Design review: a nanobody against a nuclear transport factor 2 family protein

A phenylalanine on a β-strand sits in the middle of this site, between an open stretch of backbone and a helix that carries both hydrophobic side chains and a glutamate. The target is a nuclear transport factor 2 family protein from Pseudomonadaceae, possibly a single domain of it. All structures and effects here come from a predictive model rather than measurement, and real binding may differ.

Target sequence: MASDTDGDYNNGSTLLPEQHMDTLLQHQQINDLLIRYGCALDERDWTGLGQVFTEQARVDYGSLGIFEGRDAVVAVAREFIESCGATQHLIGNVRIETDADNPDSARTRCYVQATHASRQPDQSGLMTLWGEYRDQLVRQGDGWAITARSLVIQHIHGDIGVALKGAGH

Starting nanobody: EVQLVESGGGLVQAGGSLRLSCVASGITRLSKLLAWYRQPPGNERDWVATIVSGITSYADSVKGRFTVSRDNAKNTLYLQMNSLEPEDTATYYCWDVMRLIWGQGTLVTVSS

Co-folded model of the target and the binder:
């Protein structure tokens, strides 16, 4: 005989704390995933970067191109980042949308501010990108992975590897 | 100032083929992340194909007909265009993604 948990309560229910902890864990895992993306790039952790994405992930960098599949996504990031010196990808303003009818999926938005220095320390040059990632996430094992991403570039300042020009930079 | 120089455009009948080439002016080497774009008359530039580290990616409209390739010894980016259709009529540009520089463009006209 299945018990009726709603009918068994004789004082304040504790079901809300369990639901709150599940939601908090979910949000923490998603936030950690988005942060790990930035950290993997800055640390040149290509295996870790791949683990952020599903095998069939599609990343749309807008005017920079569309890359399909985990291997292509990692390859383009690797080539770009390895042409740079120090980089810093700051991920912030994370917004998470979930759907009770689709508990294995989520949508997120976040800002990225990504600064890229020249690879040669005696050469001036910085490139900073301000953008917004819009992501579709799916559950994968005990965590989450990105299955679709688009980047909306809001601004780019500077140019990697080019000496400063008199163009106001 | 460094410029990318496309060549190989022209007039071709539907069903035909062209191969476009792109080199940098002077002694500048092309980067490892390169793309082709096209601008049909009266329209915005559209992404066509990208190549990085042997990995290629194509817009749906050209998959199976176009092939992007690179010859590192000749410092040249190629776009082989087969089974051309009138809808492929456009000015084609190469784009050096890492250097953020565009070519001047080469016109491809596909007639019925």
């Amino acid at each position: 005989m299945a018990s009726d948990t709603d009918g068994d309560y004789n004082n304040g229910s504790t079901l809300l704390p369990e639901q709150h902890m599940d939601t908090l864990l979910q949000h923490q895992q998603i936030n950690d995933l988005l942060i790990r993306y930035g950290c993997a790039l800055d640390e040149r952790d290509w295996t870790g970067l791949g683990q952020v994405f599903t095998e069939q992930a599609r990343v749309d960098y807008g005017s920079l191109g569309i890359f399909e599949g985990r291997d292509a996504v990692v390859a383009v990031a690797r080539e770009f980042i390895e042409s740079c010196g120090a980089t810093q990808h700051l991920i912030g303003n994370v917004r998470i949308e979930t759907d009770a009818d689709n508990p294995d999926s989520a949508r997120t938005r976040c800002y990225v501010q990504a600064t890229h220095a020249s690879r040669q320390p005696d050469q001036s040059g910085l490139m900073t990108l301000w953008g917004e990632y819009r992501d579709q996430l799916v559950r994968q094992g005990d965590g989450w992975a990105i299955t679709a991403r688009s980047l909306v570039i809001q601004h780019i300042h500077g140019d990697i590897g080019v000496a400063l020009k008199g163009a106001g930079h | 100032e460094v410029q990318l120089v496309e060549s190989g455009g022209g007039l071709v009948q539907a069903g035909g083929s062209l191969r476009l080439s792109c080199v940098a002016s002077g002694i500048t080497r092309l980067s490892k992340l390169l793309a082709w774009y096209r601008q049909p008359p009266g329209n915005e530039r559209d992404w066509v194909a990208t190549i990085v580290s042997g990995i290629t990616s194509y817009a749906d409209s050209v998959k199976g007909r176009f092939t992007v390739s690179r010859d590192n010894a000749k410092n040249t980016l190629y776009l082989q265009m087969n089974s051309l259709e009138p809808e492929d009529t456009a000015t084609y540009y190469c784009w050096d993604v890492m250097r953020l520089i565009w070519g001047q463009g080469t016109l491809v006209t596909v007639s019925s």

Numbering runs sequentially along each chain, not by an antibody scheme. The phenylalanine is the target's F67, on the strand running from L64 to E68, and the helix presents A72, V76, E79, F80 and S83. The nanobody meets the strand with framework W47 and CDR2, and the helix with all three CDRs. Every change below is to the nanobody, and the baseline is the best design so far.

Round 1 is S53→Y/W95→Q. In CDR2, S53 hydrogen-bonds to the target's E79, while W95 in CDR3 grazes the target's S63. The variant shows a predicted loss in affinity. It cannot be placed reliably on the target, so the contacts do not reveal which change costs more.

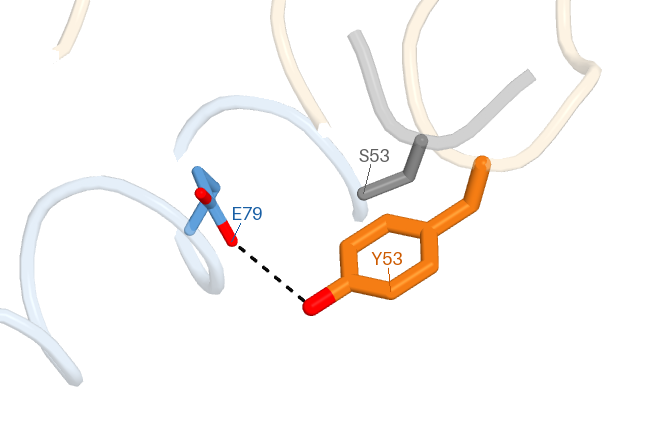
S53→Y beside the target's E79, with the old side chain gray, the new one orange and target residues blue. Throughout, dashed lines are the polar contacts of just the one model drawn; the text counts only contacts that most of the models share.

Round 2 is T50→W/S57→Y, both in CDR2. T50 rests against the target's F67, and S57 hydrogen-bonds to the backbone of its I66. Binding is predicted to be much weaker. No dependable pose emerges, plausibly because two aromatic rings cannot fit where small residues meet the strand.

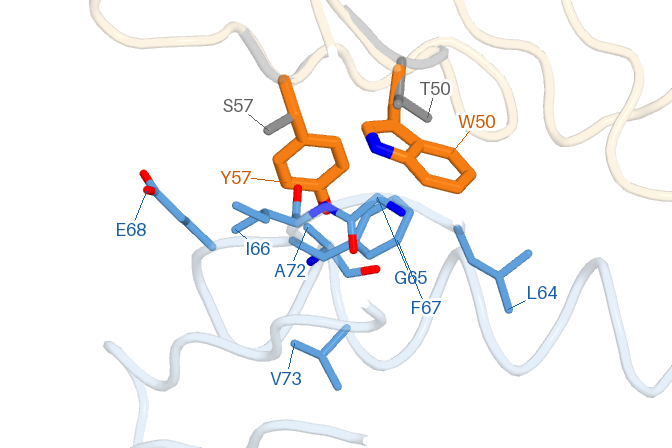
T50→W/S57→Y, overlaid on the earlier pose, near the target's I66, F67 and E68.

Round 3 is L33→I/G54→A. L33 in CDR1 touches the target's V76, and G54 in CDR2 has no lasting contact. The modelled complex appears more stable than the baseline, and both changes are kept. I33 lies against the target's E79 and F80, the nanobody's V52 picks up F67, and A54 still touches nothing consistently. The branched isoleucine may suit the helix better, though alanine could also help by stiffening CDR2.

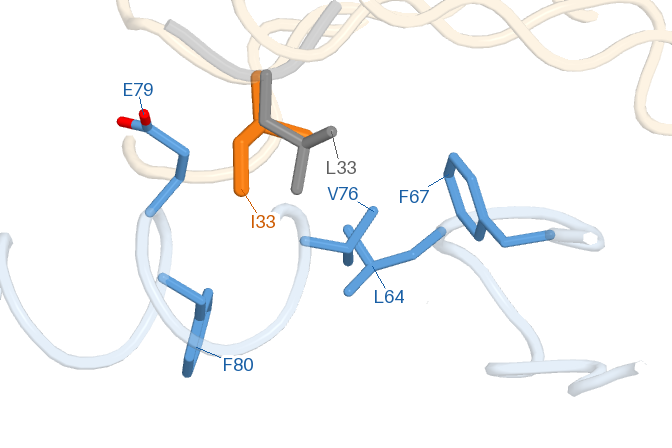
L33→I among the target's V76, E79 and F80.

Round 4 is S57→E/V97→T. S57 bonds to the target's I66 backbone and touches F67, and V97 in CDR3 leans on its L64. The result is a computed loss in affinity, so the baseline stands. T97 keeps L64, while E57 touches F67 and E68 and bonds to the E68 backbone instead. The nanobody's D60 also ends up near E68, so crowded negative charge is a likely cost.

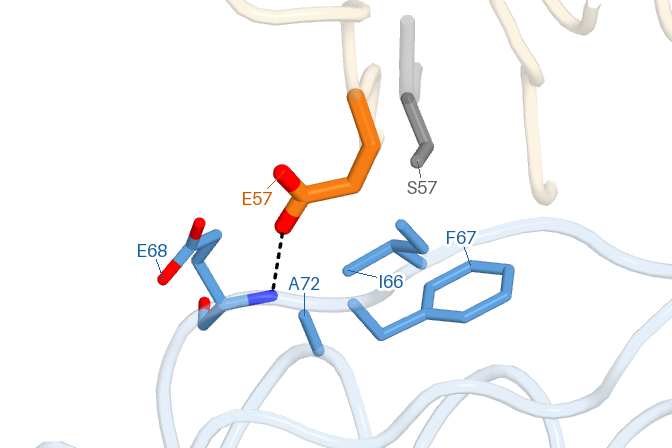
S57→E beside the target's I66, F67 and E68.

Round 5 is I33→H/M98→V. I33 contacts the target's E79 and F80, and M98 in CDR3 reaches F80 and L164. Predicted binding is far weaker. The pose is too uncertain to read, but a polar ring and a shorter side chain could both leave F80 poorly covered.

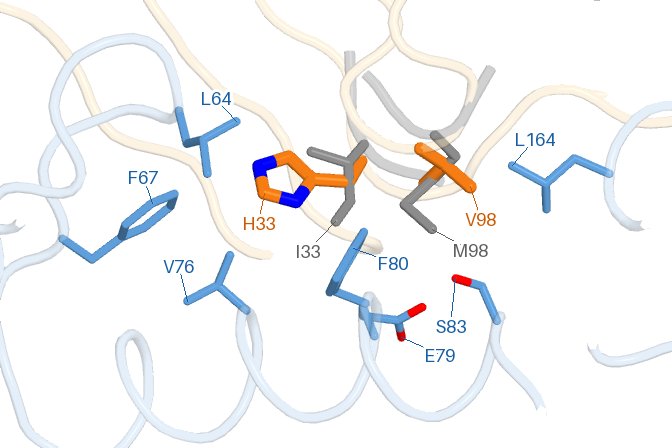
I33→H/M98→V around the target's E79, F80 and L164.

Round 6 is V52→A/S53→K. V52 touches the target's F67, V76 and E79, and S53 bonds to E79. The complex is predicted to be more stable, and this becomes the baseline. A52 only brushes V76 and E79, and K53 lies along E79. The nanobody's Y37 gains contact with the target's S63, and M98 with S83, while K32 loses a salt bridge to E79. Less bulk at 52 may let the surfaces settle together, and lysine may suit the acidic neighbor, but the two effects cannot be separated.

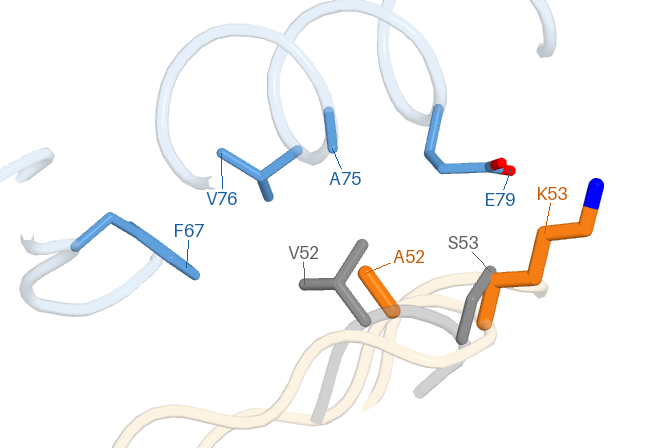
V52→A/S53→K facing the target's F67, V76 and E79.

Round 7 is I55→Y/S57→R. I55 in CDR2 covers the target's F67, A72 and A75, next to where S57 meets I66 and F67. The model gives a large loss in affinity. It finds no convincing pose, which suggests too much bulk where strand and helix meet.

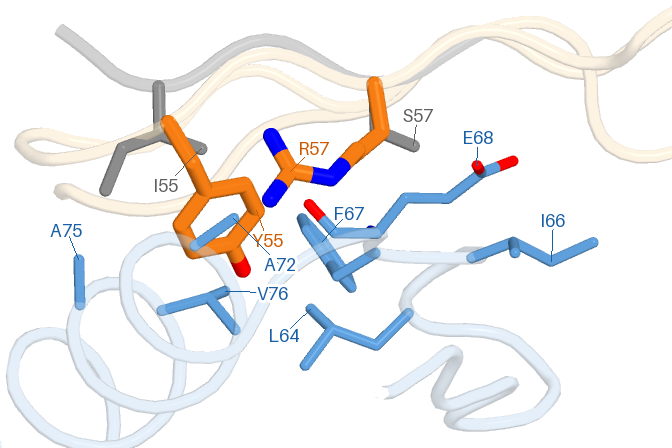
I55→Y/S57→R, overlaid on the earlier pose, near the target's F67, A72 and A75.

Round 8 is T28→I/S57→G. T28 in CDR1 has no regular contact with the target, and S57 holds its I66 backbone bond. Binding is expected to be about the same, and the baseline stays. I28 remains uninvolved, G57 just skims F67, and the nanobody's I55 gains the target's V76. The serine's bond seems dispensable, or the extra packing offsets its loss.

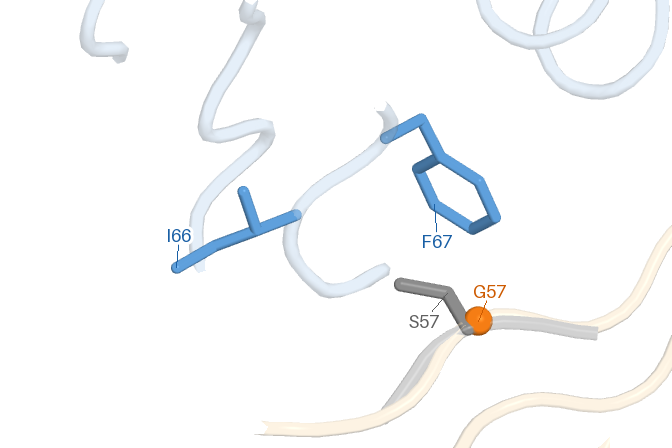
S57→G beside the target's I66 and F67.

Round 9 is T28→V/T50→V. T28 again touches nothing steadily, while T50 now bonds to the target's L64 backbone as well as touching F67. The modelled complex appears far less stable than the baseline. V28 makes no contact, and V50 keeps F67 but cannot form the bond. The pose shifts: the nanobody's I33 trades F80 for V76, W47 leaves G65, and S57 loses its I66 bond. Valine has nearly threonine's shape, so the missing hydroxyl is the likeliest cause.

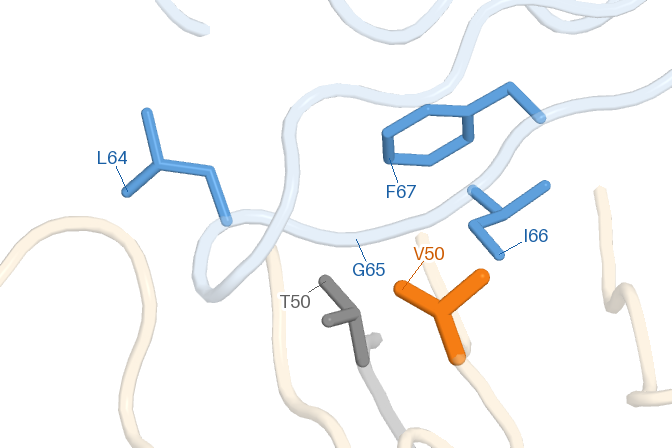
T50→V against the target's L64, G65, I66 and F67.

Round 10 is K32→S/S57→G. K32 in CDR1 only grazes the target's E79 and S83, and S57 meets I66 and F67 as before. Predicted affinity is essentially unchanged, and neither change is kept. S32 hydrogen-bonds to S83, G57 skims F67, and I55 again reaches V76. Both positions appear to tolerate a smaller residue.

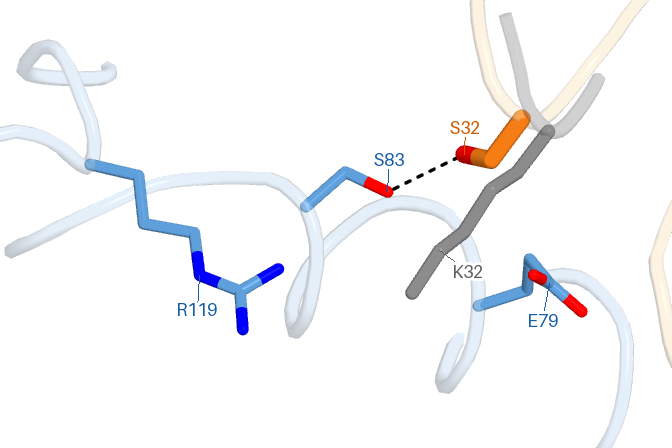
K32→S near the target's E79, S83 and R119.

Round 11 is T50→N/R99→F. T50 ties into the target's L64 and F67, whereas R99 in CDR3 has no stable partner. Computed binding is much weaker. There is no trustworthy pose. Asparagine can hydrogen-bond but may have the wrong shape for this spot, and F99 could share the blame.

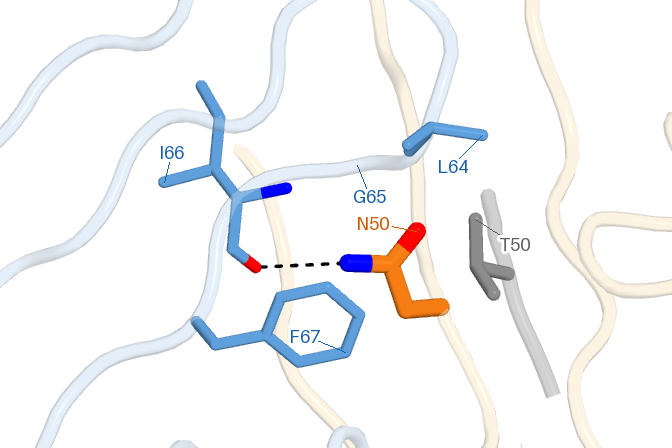
T50→N beside the target's L64 and F67.

Round 12 is A52→M/K53→S. A52 lightly touches the target's V76 and E79, and K53 lies against E79. The complex is predicted to be much less stable. M52 contacts A75, V76 and E79, and S53 regains its bond to E79, so added contacts need not mean a better fit. Earlier baselines carried serine at 53, which points toward methionine crowding the helix, though losing the lysine may also matter.

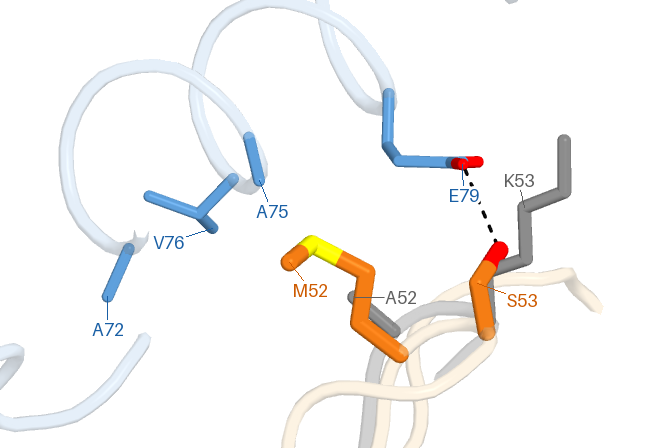
A52→M/K53→S facing the target's A75, V76 and E79.

Round 13 is S31→G/S57→Q. S31 in CDR1 has no persistent contact, and S57 bonds to the target's I66 backbone. The variant shows a large predicted loss in affinity. G31 stays free, while Q57 touches F67 and A72 and bonds to the E68 backbone. The nanobody's Y37 and W95 gain bonds to the target's G62 and S63 backbones. These contacts do not explain the loss. Glutamine is uncharged, so length may be a problem at 57 beyond the charge seen in round 4, or glycine may loosen CDR1.

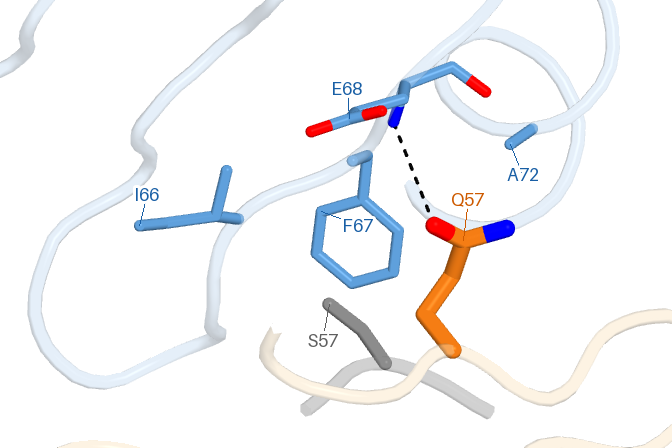
S57→Q among the target's I66, F67, E68 and A72.

Round 14 is T50→I/W95→V. T50 engages the target's L64 and F67, and W95 rests on its S63. Binding is expected to be far weaker. The model cannot settle on a pose. Isoleucine lacks the hydroxyl, as valine did, and removing the tryptophan may compound the loss.

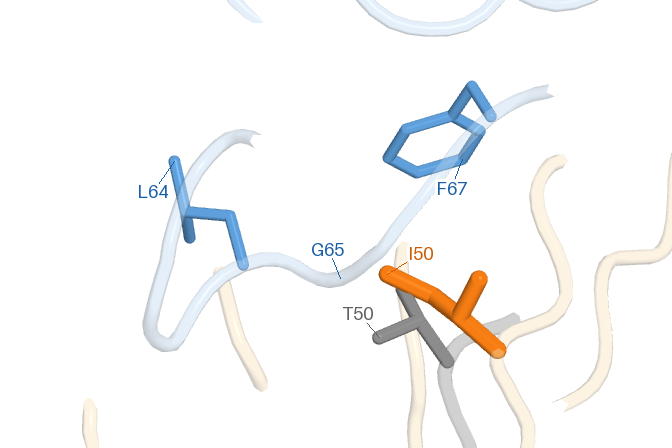
T50→I next to the target's L64, G65 and F67.

Round 15 is I55→S/R99→K. I55 spans the target's F67, A72 and A75, and R99 has no steady contact. The modelled complex appears much less stable than the baseline. S55 retains only a faint touch on F67, and K99 finds no partner. Lost hydrophobic cover between strand and helix is the probable reason.

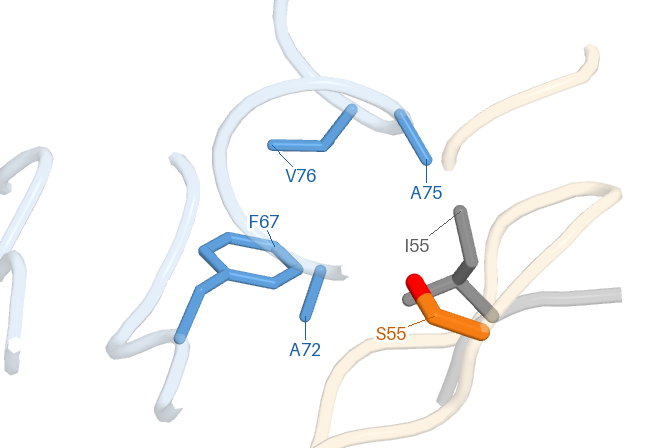
I55→S near the target's F67, A72, A75 and V76.

Round 16 is I33→Y/R99→V. I33 sits against the target's E79 and F80, while R99 remains unengaged. The computed loss in affinity is large. No reliable pose results. Together with round 5, this suggests that a ring fits poorly at 33, although neither was tested alone.

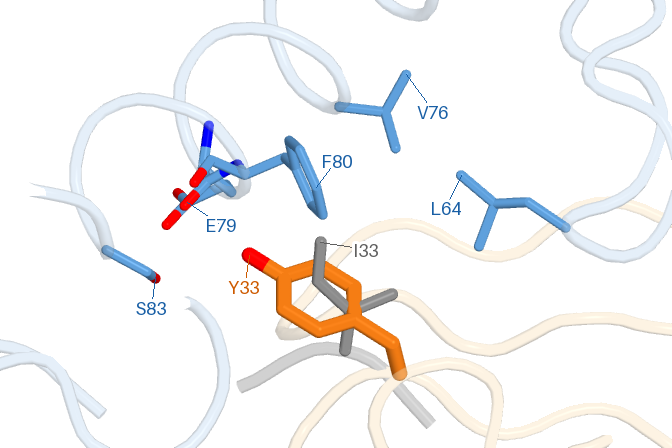
I33→Y beside the target's L64, E79 and F80.

Round 17 is L30→E/V97→T. L30 in CDR1 makes no consistent contact, and V97 touches the target's L64. Predicted binding is stronger, and both changes enter the baseline. E30 has no target partner and T97 keeps L64, while the nanobody's I33 gains L64 and I55 gains V76. The benefit seems indirect, perhaps from slightly better seating of the loops, and cannot be assigned to either change. T97 also appeared in round 4, which makes E57 the likelier liability there.

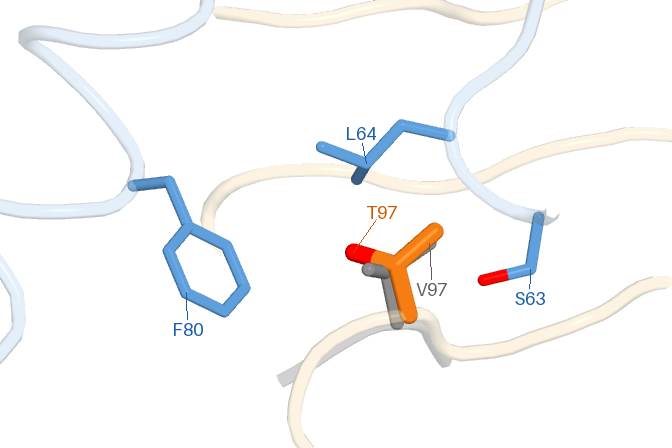
V97→T near the target's S63, L64 and F80.

Round 18 is I55→V/T97→W. I55 covers the target's F67, A72 and V76, and T97 touches L64. The complex is predicted to be far less stable. V55 keeps the same partners, and W97 reaches S63, L64 and I156, but the pose moves, taking T50 off F67 and W95 off S63. The tryptophan probably pries the nanobody out of position, though the shorter valine may contribute.

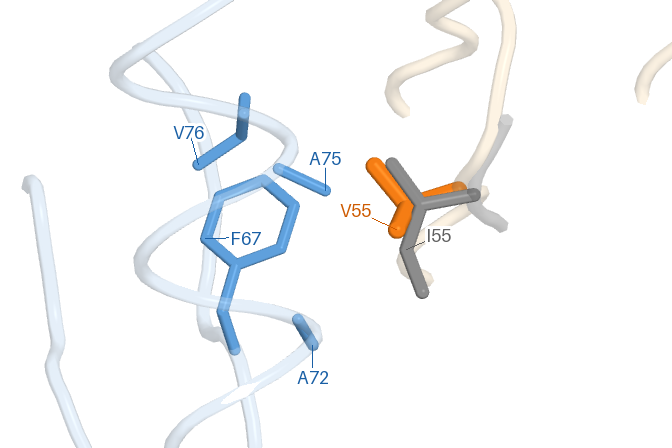
I55→V against the target's F67, A72 and V76.

The best design is the round 17 baseline, which carries L30→E/L33→I/V52→A/S53→K/G54→A/V97→T. It has a confidently modelled interface and is predicted to bind far better than the starting nanobody.

Final nanobody: EVQLVESGGGLVQAGGSLRLSCVASGITRESKILAWYRQPPGNERDWVATIAKAITSYADSVKGRFTVSRDNAKNTLYLQMNSLEPEDTATYYCWDTMRLIWGQGTLVTVSS

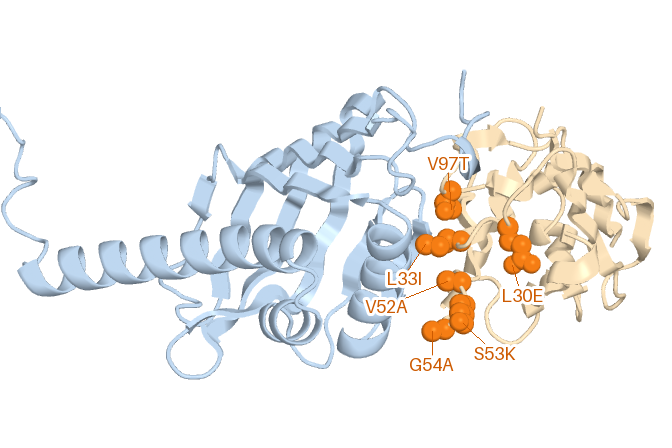
The final complex, with the target pale blue, the nanobody pale orange and side chains that differ from the start shown as orange spheres.

The predictions favor a binder that covers the target's L64, F67, V76 and F80 with moderately sized aliphatic side chains while hydrogen-bonding to its exposed backbone. On the nanobody, that means isoleucine at 33 for L64 and F80, isoleucine at 55 for F67, A72 and V76, and methionine at 98 for F80, I160 and L164. Threonine is favored at 50, where it both touches F67 and bonds to the L64 backbone; every variant replacing it fares far worse. Y37, W47 and W95 line the target from S63 to I66, and R99 touches L164 in the final model.

The predictions also favor small residues elsewhere: alanine at 52, serine or glycine at 57, and threonine or valine at 97. In the final model, the backbones of K53 and A54 hydrogen-bond to the target's E79. They disfavor rings at 33, a small polar residue or tyrosine at 55, and added bulk at 50, 52, 57 or 97, with the caution that every change was tested in a pair. Extra negative charge near the target's E68 also looks unfavorable. Two like-charge pairs remain for further testing, the nanobody's D60 near E68 and its K32 near the target's R119.